The target is a DUF2188 domain-containing protein from Entomoplasmataceae.

Target sequence: MEKNRWSVERDKKGFIHVRLNQKTGNFKTKAEAIDMARKMAKGNRTILRIHTDKSGYDIVDYTSIQTSNEIFDKTLSDVKLARAELTVAKVEKQKRKSELKVAHETEHYIAKRKYDLAKERLKKSKMNLKNALKNNKRALKTINN

Starting binder sequence: NFMSSKEEKIKKIIKKILKKMQDKVIAIIEKLMEIKRKKGSSKTLDKIIFLLLKILFIINDSIDSL

This is the structural model for those sequences.
């Protein structure tokens, strides 16, 4: 019959502690206690201290974990915005092309300039979407780690 | 052909109306995108932009078919 040996405790500062405690420990292994403590420290956005035999401890800082989720949400929002911008740029380019085709000789220069600007807007929108997708992928990796 | 001429006039009127609608929908989408850039993410704002983008595609396809 094996007793639980590891405890997870919260102090007055809100820090989460993993300690060896054979009398009051609820976890059989250090790994099990660390897994629970990690969930608690993430949920409370606080510091996790994993104590050693020699009064030292390892620190895992989760005070910015909600910031990581907020960064992911922002990068996902940027992707959606970039897709909307790309859609508008595609329609605008098509509109300016149609206007150029029917432009009078006296308005041809202005219509051509508007079309060239629409092409450049589309090019920038494609690059912006590519960058937004990269940022979103990077933010996702941060959460998963 | 007299029926063909009347049909062409109706198509021109509809196309003009659709181009005005297209301009208005684009302007609204651009204003909403700017609000999103300034104030940040919102599920409601994202849904509205997405719906307007679908409407813009329909208007654009309708103009091209005329």
């Amino acid at each position: 019959m094996e007793k639980n040996r590891w405890s997870v405790e919260r102090d007055k500062k809100g820090f989460i502690h993993v300690r060896l405690n054979q009398k009051t420990g609820n976890f059989k292994t250090k790994a099990e206690a660390i897994d629970m403590a990690r969930k608690m420290a993430k949920g409370n956005r606080t510091i996790l201290r994993i104590h050693t035999d020699k009064s030292g401890y390892d620190i895992v800082d989760y005070t910015s974990i909600q910031t990581s989720n907020e960064i992911f949400d922002k990068t996902l929002s940027d992707v959606k915005l970039a897709r909307a911008e790309l859609t508008v740029a595609k329609v605008e380019k098509q509109k300016r092309k149609s206007e150029l085709k029917v432009a009078h000789e006296t308005e041809h220069y202005i219509a051509k300039r508007k079309y060239d600007l629409a092409k450049e807007r589309l090019k920038k929108s494609k690059m912006n979407l590519k960058n937004a997708l990269k940022n979103n992928k990077r933010a996702l990796k941060t959460i998963n780690n | 052909n007299f029926m063909s001429s009347k049909e062409e006039k109706i198509k021109k009127i509809i196309k003009k109306i659709l181009k005005k609608m297209q301009d208005k929908v684009i302007a609204i989408i651009e204003k909403l995108m700017e609000i999103k850039r300034k104030k940040g993410s919102s599920k409601t704002l994202d849904k509205i932009i997405f719906l307007l983008l679908k409407i813009l595609f329909i208007i654009n396809d309708s103009i091209d078919s005329l």

Every structure and binding effect here is a prediction drawn from computer-modelled interfaces, not a measurement.

## Variant 1: position 33

Problem: Met33, in the binder's first helix, rests against the target's Leu81, Ala84 and Glu85. What is the predicted effect of p.Met33Val on binding?

Solution: Negative, and strongly so. The model finds no convincing placement for the binder. Valine is short and branched, and probably cannot cover the surface that methionine reaches. The starting design remains the current lead.

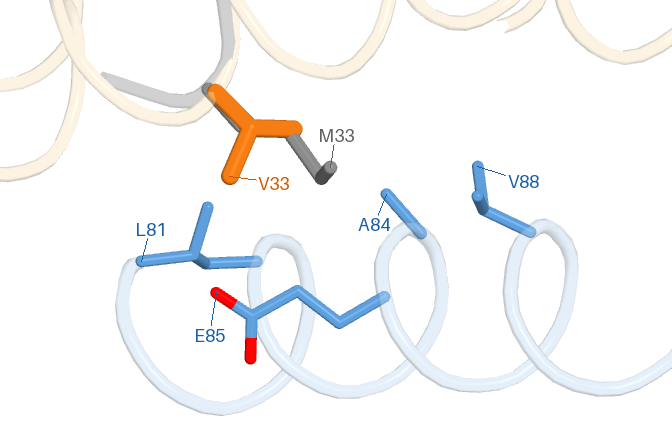
The p.Met33Val edit near target Leu81, Ala84, Glu85 and Val88, with the old side chain gray, the new one orange and target residues blue. Here and below, any dashes link polar atoms that lie close in one sampled model; a bond that most other predictions lack is treated as absent in the text.

## Variant 2: position 43

Problem: Lys43, in the binder's second helix, has no consistent contact with the target. Is p.Lys43Pro a predicted upgrade over the current lead?

Solution: No, it's a large downgrade, and the edit is dropped. No reliable complex emerges. Proline restricts the backbone, but the contacts do not explain this result.

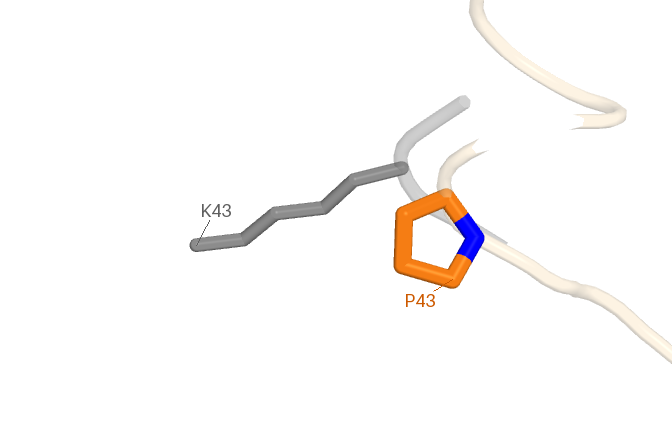
The p.Lys43Pro edit, with no target residue near enough to draw.

## Variant 3: position 60

Problem: Asn60, in the binder's second helix, lies against the target's Val91. Is p.Asn60Met expected to make this a weaker binder?

Solution: Yes, weaker, so asparagine stays. Methionine touches both Val91 and Gln94, but the binder's Asp46 loses its salt bridge to the target's Lys80. The longer side chain may shift how the helix sits.

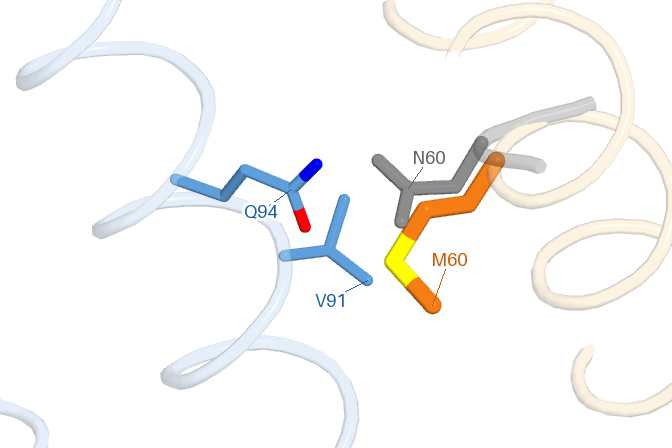
The p.Asn60Met edit beside target Val91 and Gln94.

## Variant 4: position 41

Problem: Ser41, in the loop between the binder's helices, only grazes the target's Ser77. In the model, does p.Ser41Ala tighten or loosen the complex?

Solution: It tightens the complex, and this variant becomes the current lead. Alanine brushes Ser77 just as lightly, so that contact offers no explanation. Removing the hydroxyl might favor a loop shape that suits the interface.

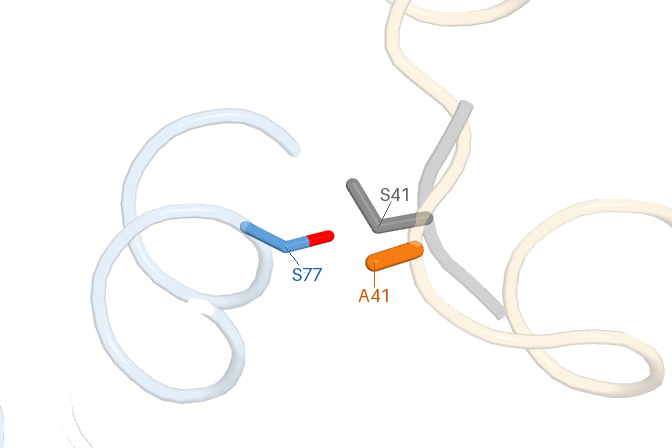
The p.Ser41Ala edit beside target Ser77.

## Variant 5: position 30

Problem: Glu30, in the binder's first helix, leans on the target's Val88 and forms a salt bridge with its Arg121. What does p.Glu30Asp do to predicted affinity?

Solution: It lowers it, and the edit is set aside. Aspartate, one carbon shorter, keeps the salt bridge but no longer meets Val88. Whether that loss is the cause is uncertain, but preserving the charge pair is evidently not enough.

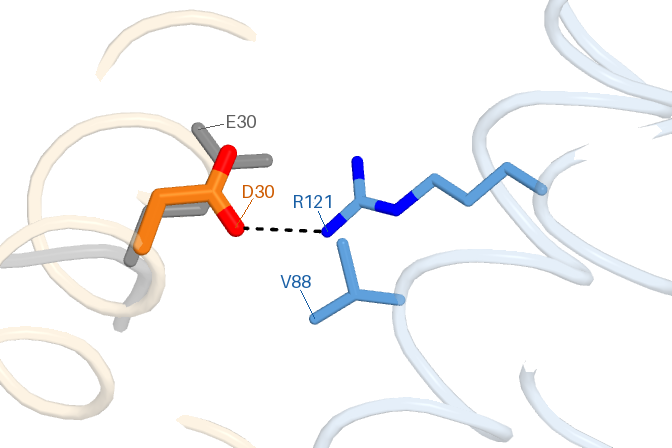
The p.Glu30Asp edit near target Val88 and Arg121.

## Variant 6: position 37

Problem: Arg37, in the binder's first helix, makes a salt bridge with the target's Glu85. How is p.Arg37Asn predicted to affect binding?

Solution: Negative, by a wide margin, so arginine stays. The model cannot dock this variant with confidence. Asparagine probably lacks both the reach and the positive charge needed to hold Glu85.

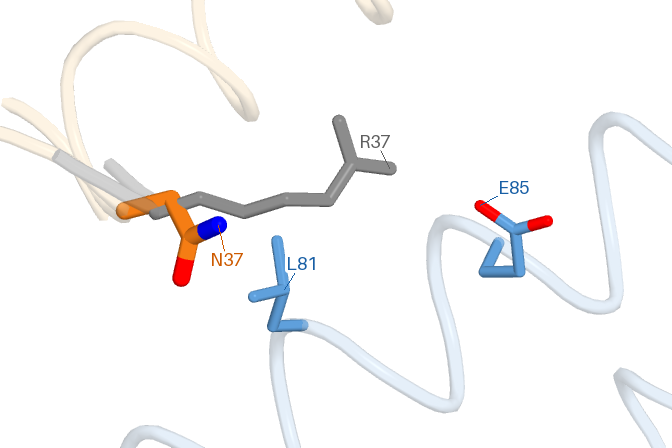
The p.Arg37Asn edit near target Leu81 and Glu85.

## Variant 7: position 30

Problem: The binder's Glu30 still contacts the target's Val88 and pairs with its Arg121. Does the model make p.Glu30Asn an upgrade over the current lead?

Solution: No, it's a sideways move, and glutamate is retained. Asparagine hydrogen-bonds to Arg121 and gives up Val88. Neither the salt bridge nor the Val88 contact therefore seems essential, and the contacts leave open why aspartate fares worse.

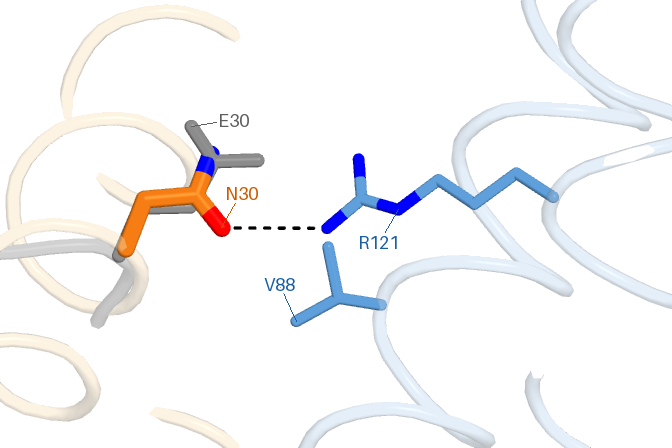
The p.Glu30Asn edit near target Val88 and Arg121.

## Variant 8: position 26

Problem: Ile26, in the binder's first helix, lightly brushes the target's Val88, Val91 and Glu92. Does p.Ile26Tyr weaken predicted binding?

Solution: Yes, severely, and the edit is discarded. The binder has no dependable position on the target. Light contact need not mean spare room, and the bulky ring probably crowds this spot.

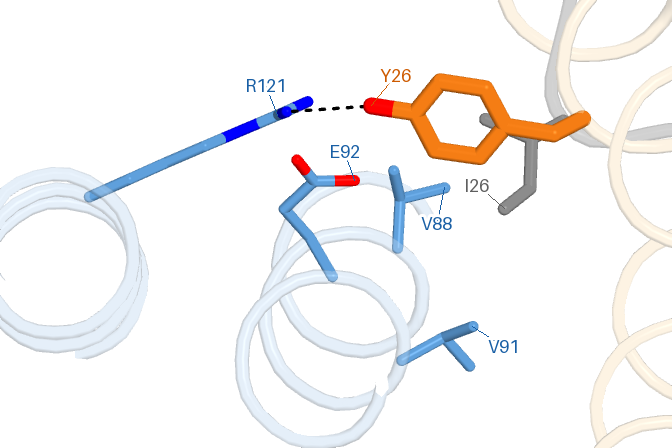
The p.Ile26Tyr edit near target Val88, Val91, Glu92 and Arg121.

## Variant 9: position 36

Problem: Lys36, in the binder's first helix, lies along the target's Ser77 and Leu81 and makes hydrogen bonds to Ser77, including to its backbone. Does p.Lys36Asp tighten or loosen the modelled complex?

Solution: It loosens it greatly, so lysine stays. No trustworthy bound arrangement appears. Aspartate is short and negative and cannot donate hydrogen bonds from its side chain, so it likely replaces none of lysine's interactions.

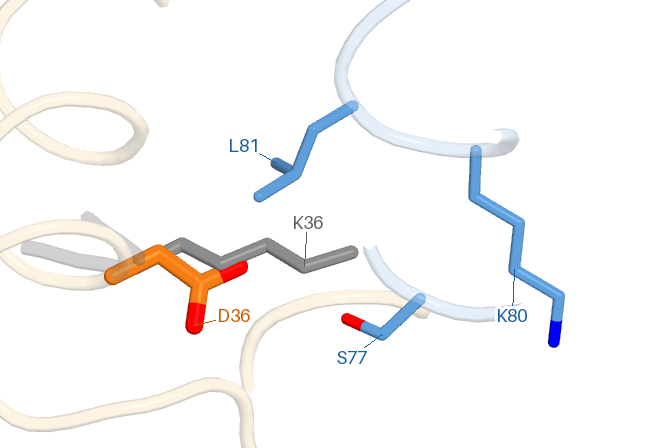
The p.Lys36Asp edit near target Ser77, Lys80 and Leu81.

## Variant 10: position 53

Problem: Leu53, in the binder's second helix, sits against the target's Ala84 and Thr87. What does p.Leu53Thr do to computed affinity?

Solution: It raises it, and the edit joins p.Ser41Ala in the current lead. Threonine keeps both contacts. On the same helix, Leu56 gains contact with the target's Val88 and Asn60 with its Val91, while Phe57 leaves its Thr87. A smaller side chain may let the helix settle more snugly.

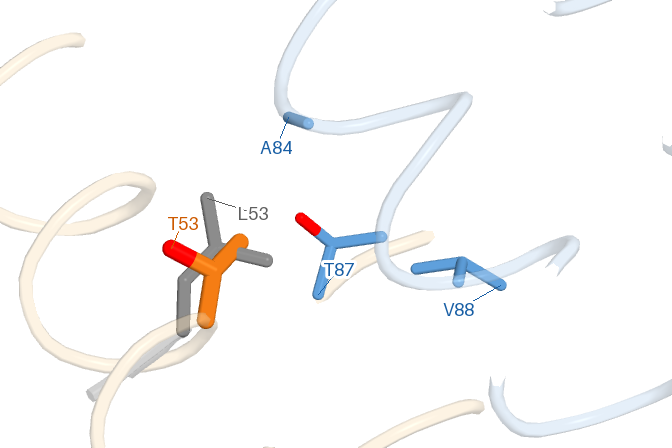
The p.Leu53Thr edit near target Ala84, Thr87 and Val88.

## Variant 11: position 64

Problem: Asp64, near the end of the binder's second helix, hydrogen-bonds to the target's Gln94. What effect is p.Asp64Asn expected to have on binding?

Solution: Neutral, and the current lead stands. Asparagine only skims Gln94, which suggests that this peripheral hydrogen bond contributes little.

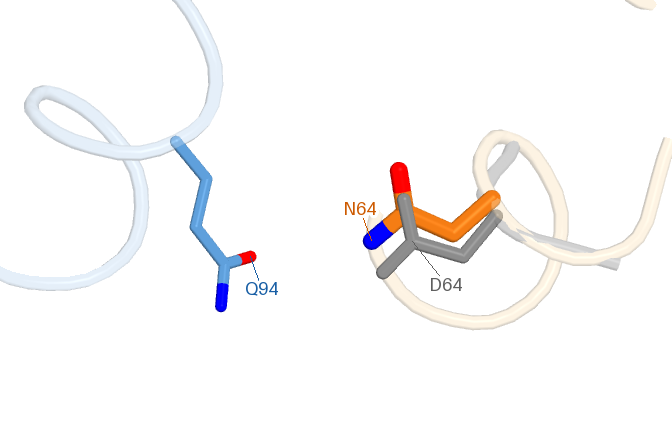
The p.Asp64Asn edit beside target Gln94.

## Variant 12: position 46

Problem: Asp46, in the binder's second helix, now rests against the target's Lys80. Is p.Asp46Glu an upgrade for predicted binding?

Solution: No, it's a downgrade, and it is not kept. Glutamate forms a salt bridge with Lys80 and a hydrogen bond with Ser77, but the binder's Lys36 no longer nestles against Ser77. The longer acid may intrude on lysine's place, costing more than its new bonds return.

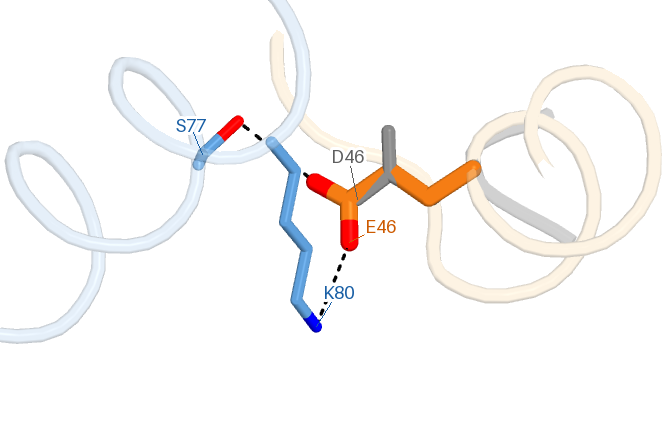
The p.Asp46Glu edit near target Ser77 and Lys80.

## Variant 13: position 36

Problem: The binder's Lys36 holds the target's Ser77 through hydrogen bonds and lies against both Ser77 and Leu81. In the model, does p.Lys36Gln make the binder weaker?

Solution: Yes, weaker, so the current lead is unchanged. Glutamine keeps a hydrogen bond to Ser77 but loses the backbone bond and the close fit against both residues. A shorter, neutral donor seems to do only part of lysine's job.

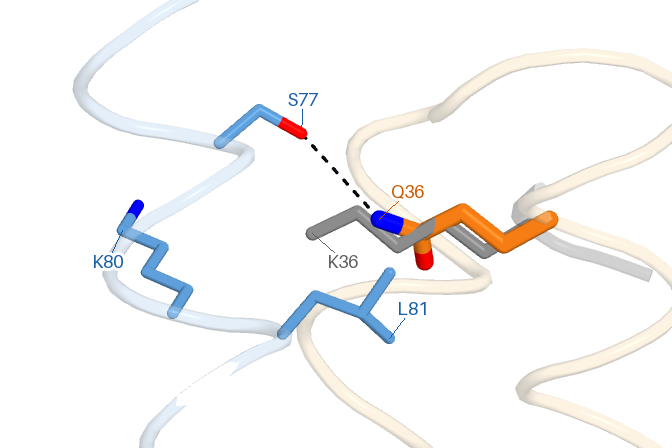
The p.Lys36Gln edit near target Ser77, Lys80 and Leu81.

## Variant 14: position 43

Problem: The binder's Lys43 still makes no lasting target contact, but the current lead now carries Ala41 and Thr53. Does p.Lys43Pro tighten or loosen this modelled complex?

Solution: Neither; the complex holds about as well, and the edit is not adopted. Proline also stays clear of the target. The contacts do not explain the contrast with variant 2, though the intervening edits may have made the design more tolerant.

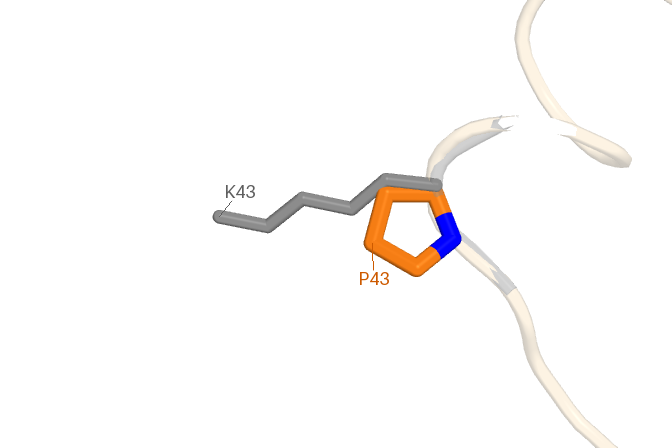
The p.Lys43Pro edit, with no target residue within drawing range.

## Variant 15: position 36

Problem: The binder's Lys36 combines hydrogen bonds to the target's Ser77 with a close fit along Ser77 and Leu81. What does p.Lys36Tyr do to predicted affinity?

Solution: It lowers it, and lysine is kept. Tyrosine preserves the backbone bond and the fit against both residues, but loses the other hydrogen bond to Ser77. All three replacements remove the flexible, positively charged amine, which may be what this site favors.

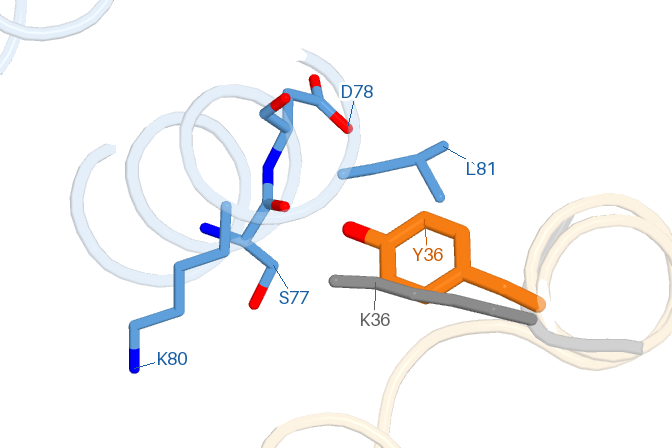
The p.Lys36Tyr edit near target Ser77, Asp78, Lys80 and Leu81.

## Variant 16: position 57

Problem: Phe57, in the binder's second helix, has had no regular target contact since Thr53 arrived. What is the computed effect of p.Phe57Glu on binding?

Solution: Positive, and this variant becomes the current lead. Glutamate settles against the target's Thr87, with no salt bridge evident. A flexible polar side chain probably suits this edge better than an idle hydrophobic ring.

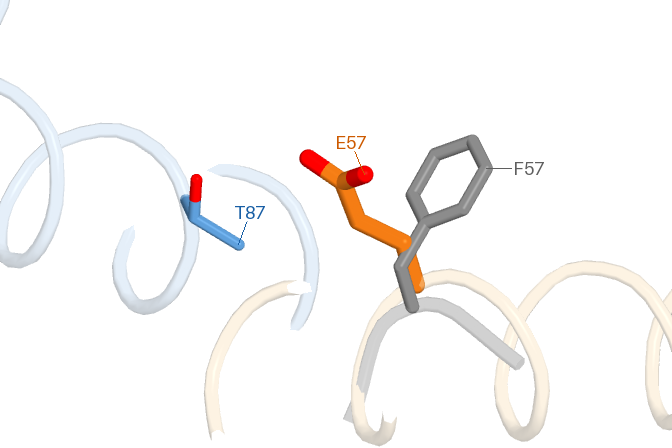
The p.Phe57Glu edit beside target Thr87.

## Variant 17: position 28

Problem: Ile28, in the binder's first helix, does not engage the target consistently. Is p.Ile28Leu a predicted upgrade over the current lead?

Solution: No, it's a sideways move, so isoleucine stays. Leucine makes no stable contact either, and exchanging similar hydrophobic residues away from the interface probably alters little.

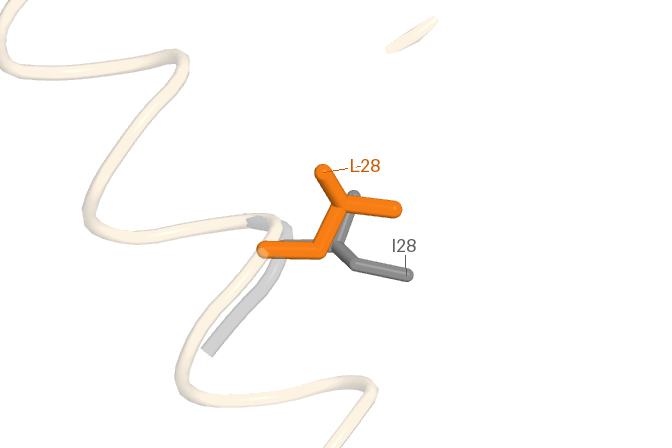
The p.Ile28Leu edit, with no target residue close enough to show.

## Variant 18: position 60

Problem: The binder's Asn60 now touches the target's Val91 and hydrogen-bonds to its Gln94. Is p.Asn60Val expected to weaken binding?

Solution: No, predicted binding is about the same, and asparagine is retained. Valine keeps the Val91 contact without the hydrogen bond, while the binder's Leu56 slips off the target's Val88. Compact size may matter more here than polarity, although methionine was tried in an earlier design.

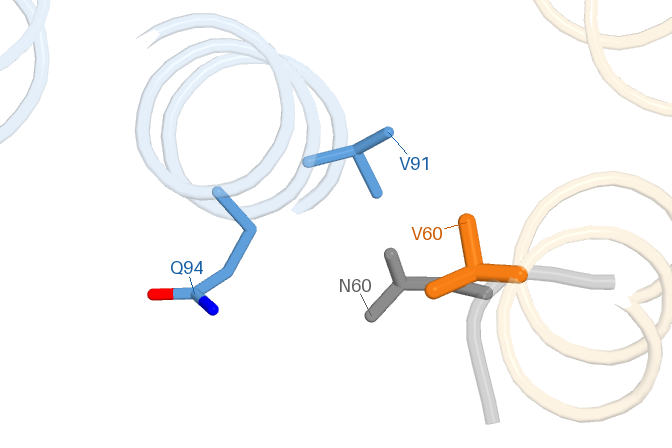
The p.Asn60Val edit near target Val91 and Gln94.

## What this target wants

The best design overall is variant 16, carrying p.Ser41Ala, p.Leu53Thr and p.Phe57Glu. It is predicted to bind far better than the starting design, and its interface is modelled with confidence.

Final binder sequence: NFMSSKEEKIKKIIKKILKKMQDKVIAIIEKLMEIKRKKGASKTLDKIIFLLTKILEIINDSIDSL

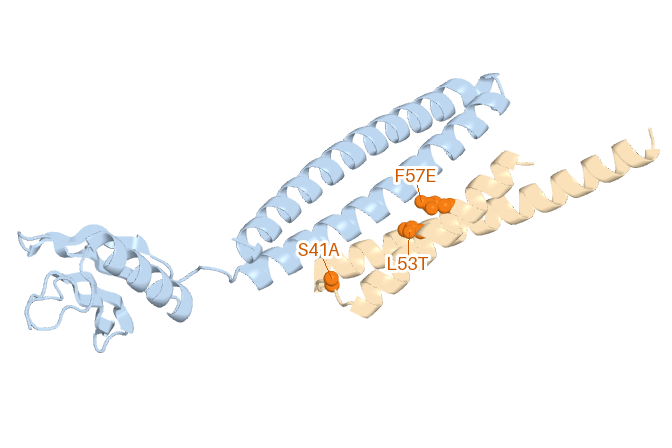
The whole final complex, with the target pale blue, the binder pale orange and the side chains that differ from the start as orange spheres.

The predictions favor two helices covering the target's hydrophobic stripe of Leu81, Ala84, Val88 and Val91, with polar partners around it. On the binder's first helix, they favor long side chains: Met33 across Leu81, Ala84 and Glu85, Lys36 bonding to Ser77, and Arg37 pairing with Glu85. Binder position 30 accepts glutamate or asparagine opposite Arg121. The binder's Gln22, Asp23 and Ile29 meet Val91, Lys95 and Val88 respectively, but their importance is untested.

On the second helix, the predictions favor modest bulk: Asp46 beside the target's Lys80, Thr53 over Ala84 and Thr87, polar Glu57 at Thr87, and a compact residue at position 60 against Val91. The binder's Leu56, also untested, covers Val88 and Val91. In the loop, alanine is preferred to serine at position 41.

The predictions disfavor shortening the binder's Met33 or Arg37, replacing Lys36, and placing tyrosine at 26, aspartate at 30, glutamate at 46 or methionine at 60. Proline at 43 is at best neutral. Extra contacts alone are a poor guide, since the edits that add them at 46 and 60 also cost a contact elsewhere and lower predicted affinity.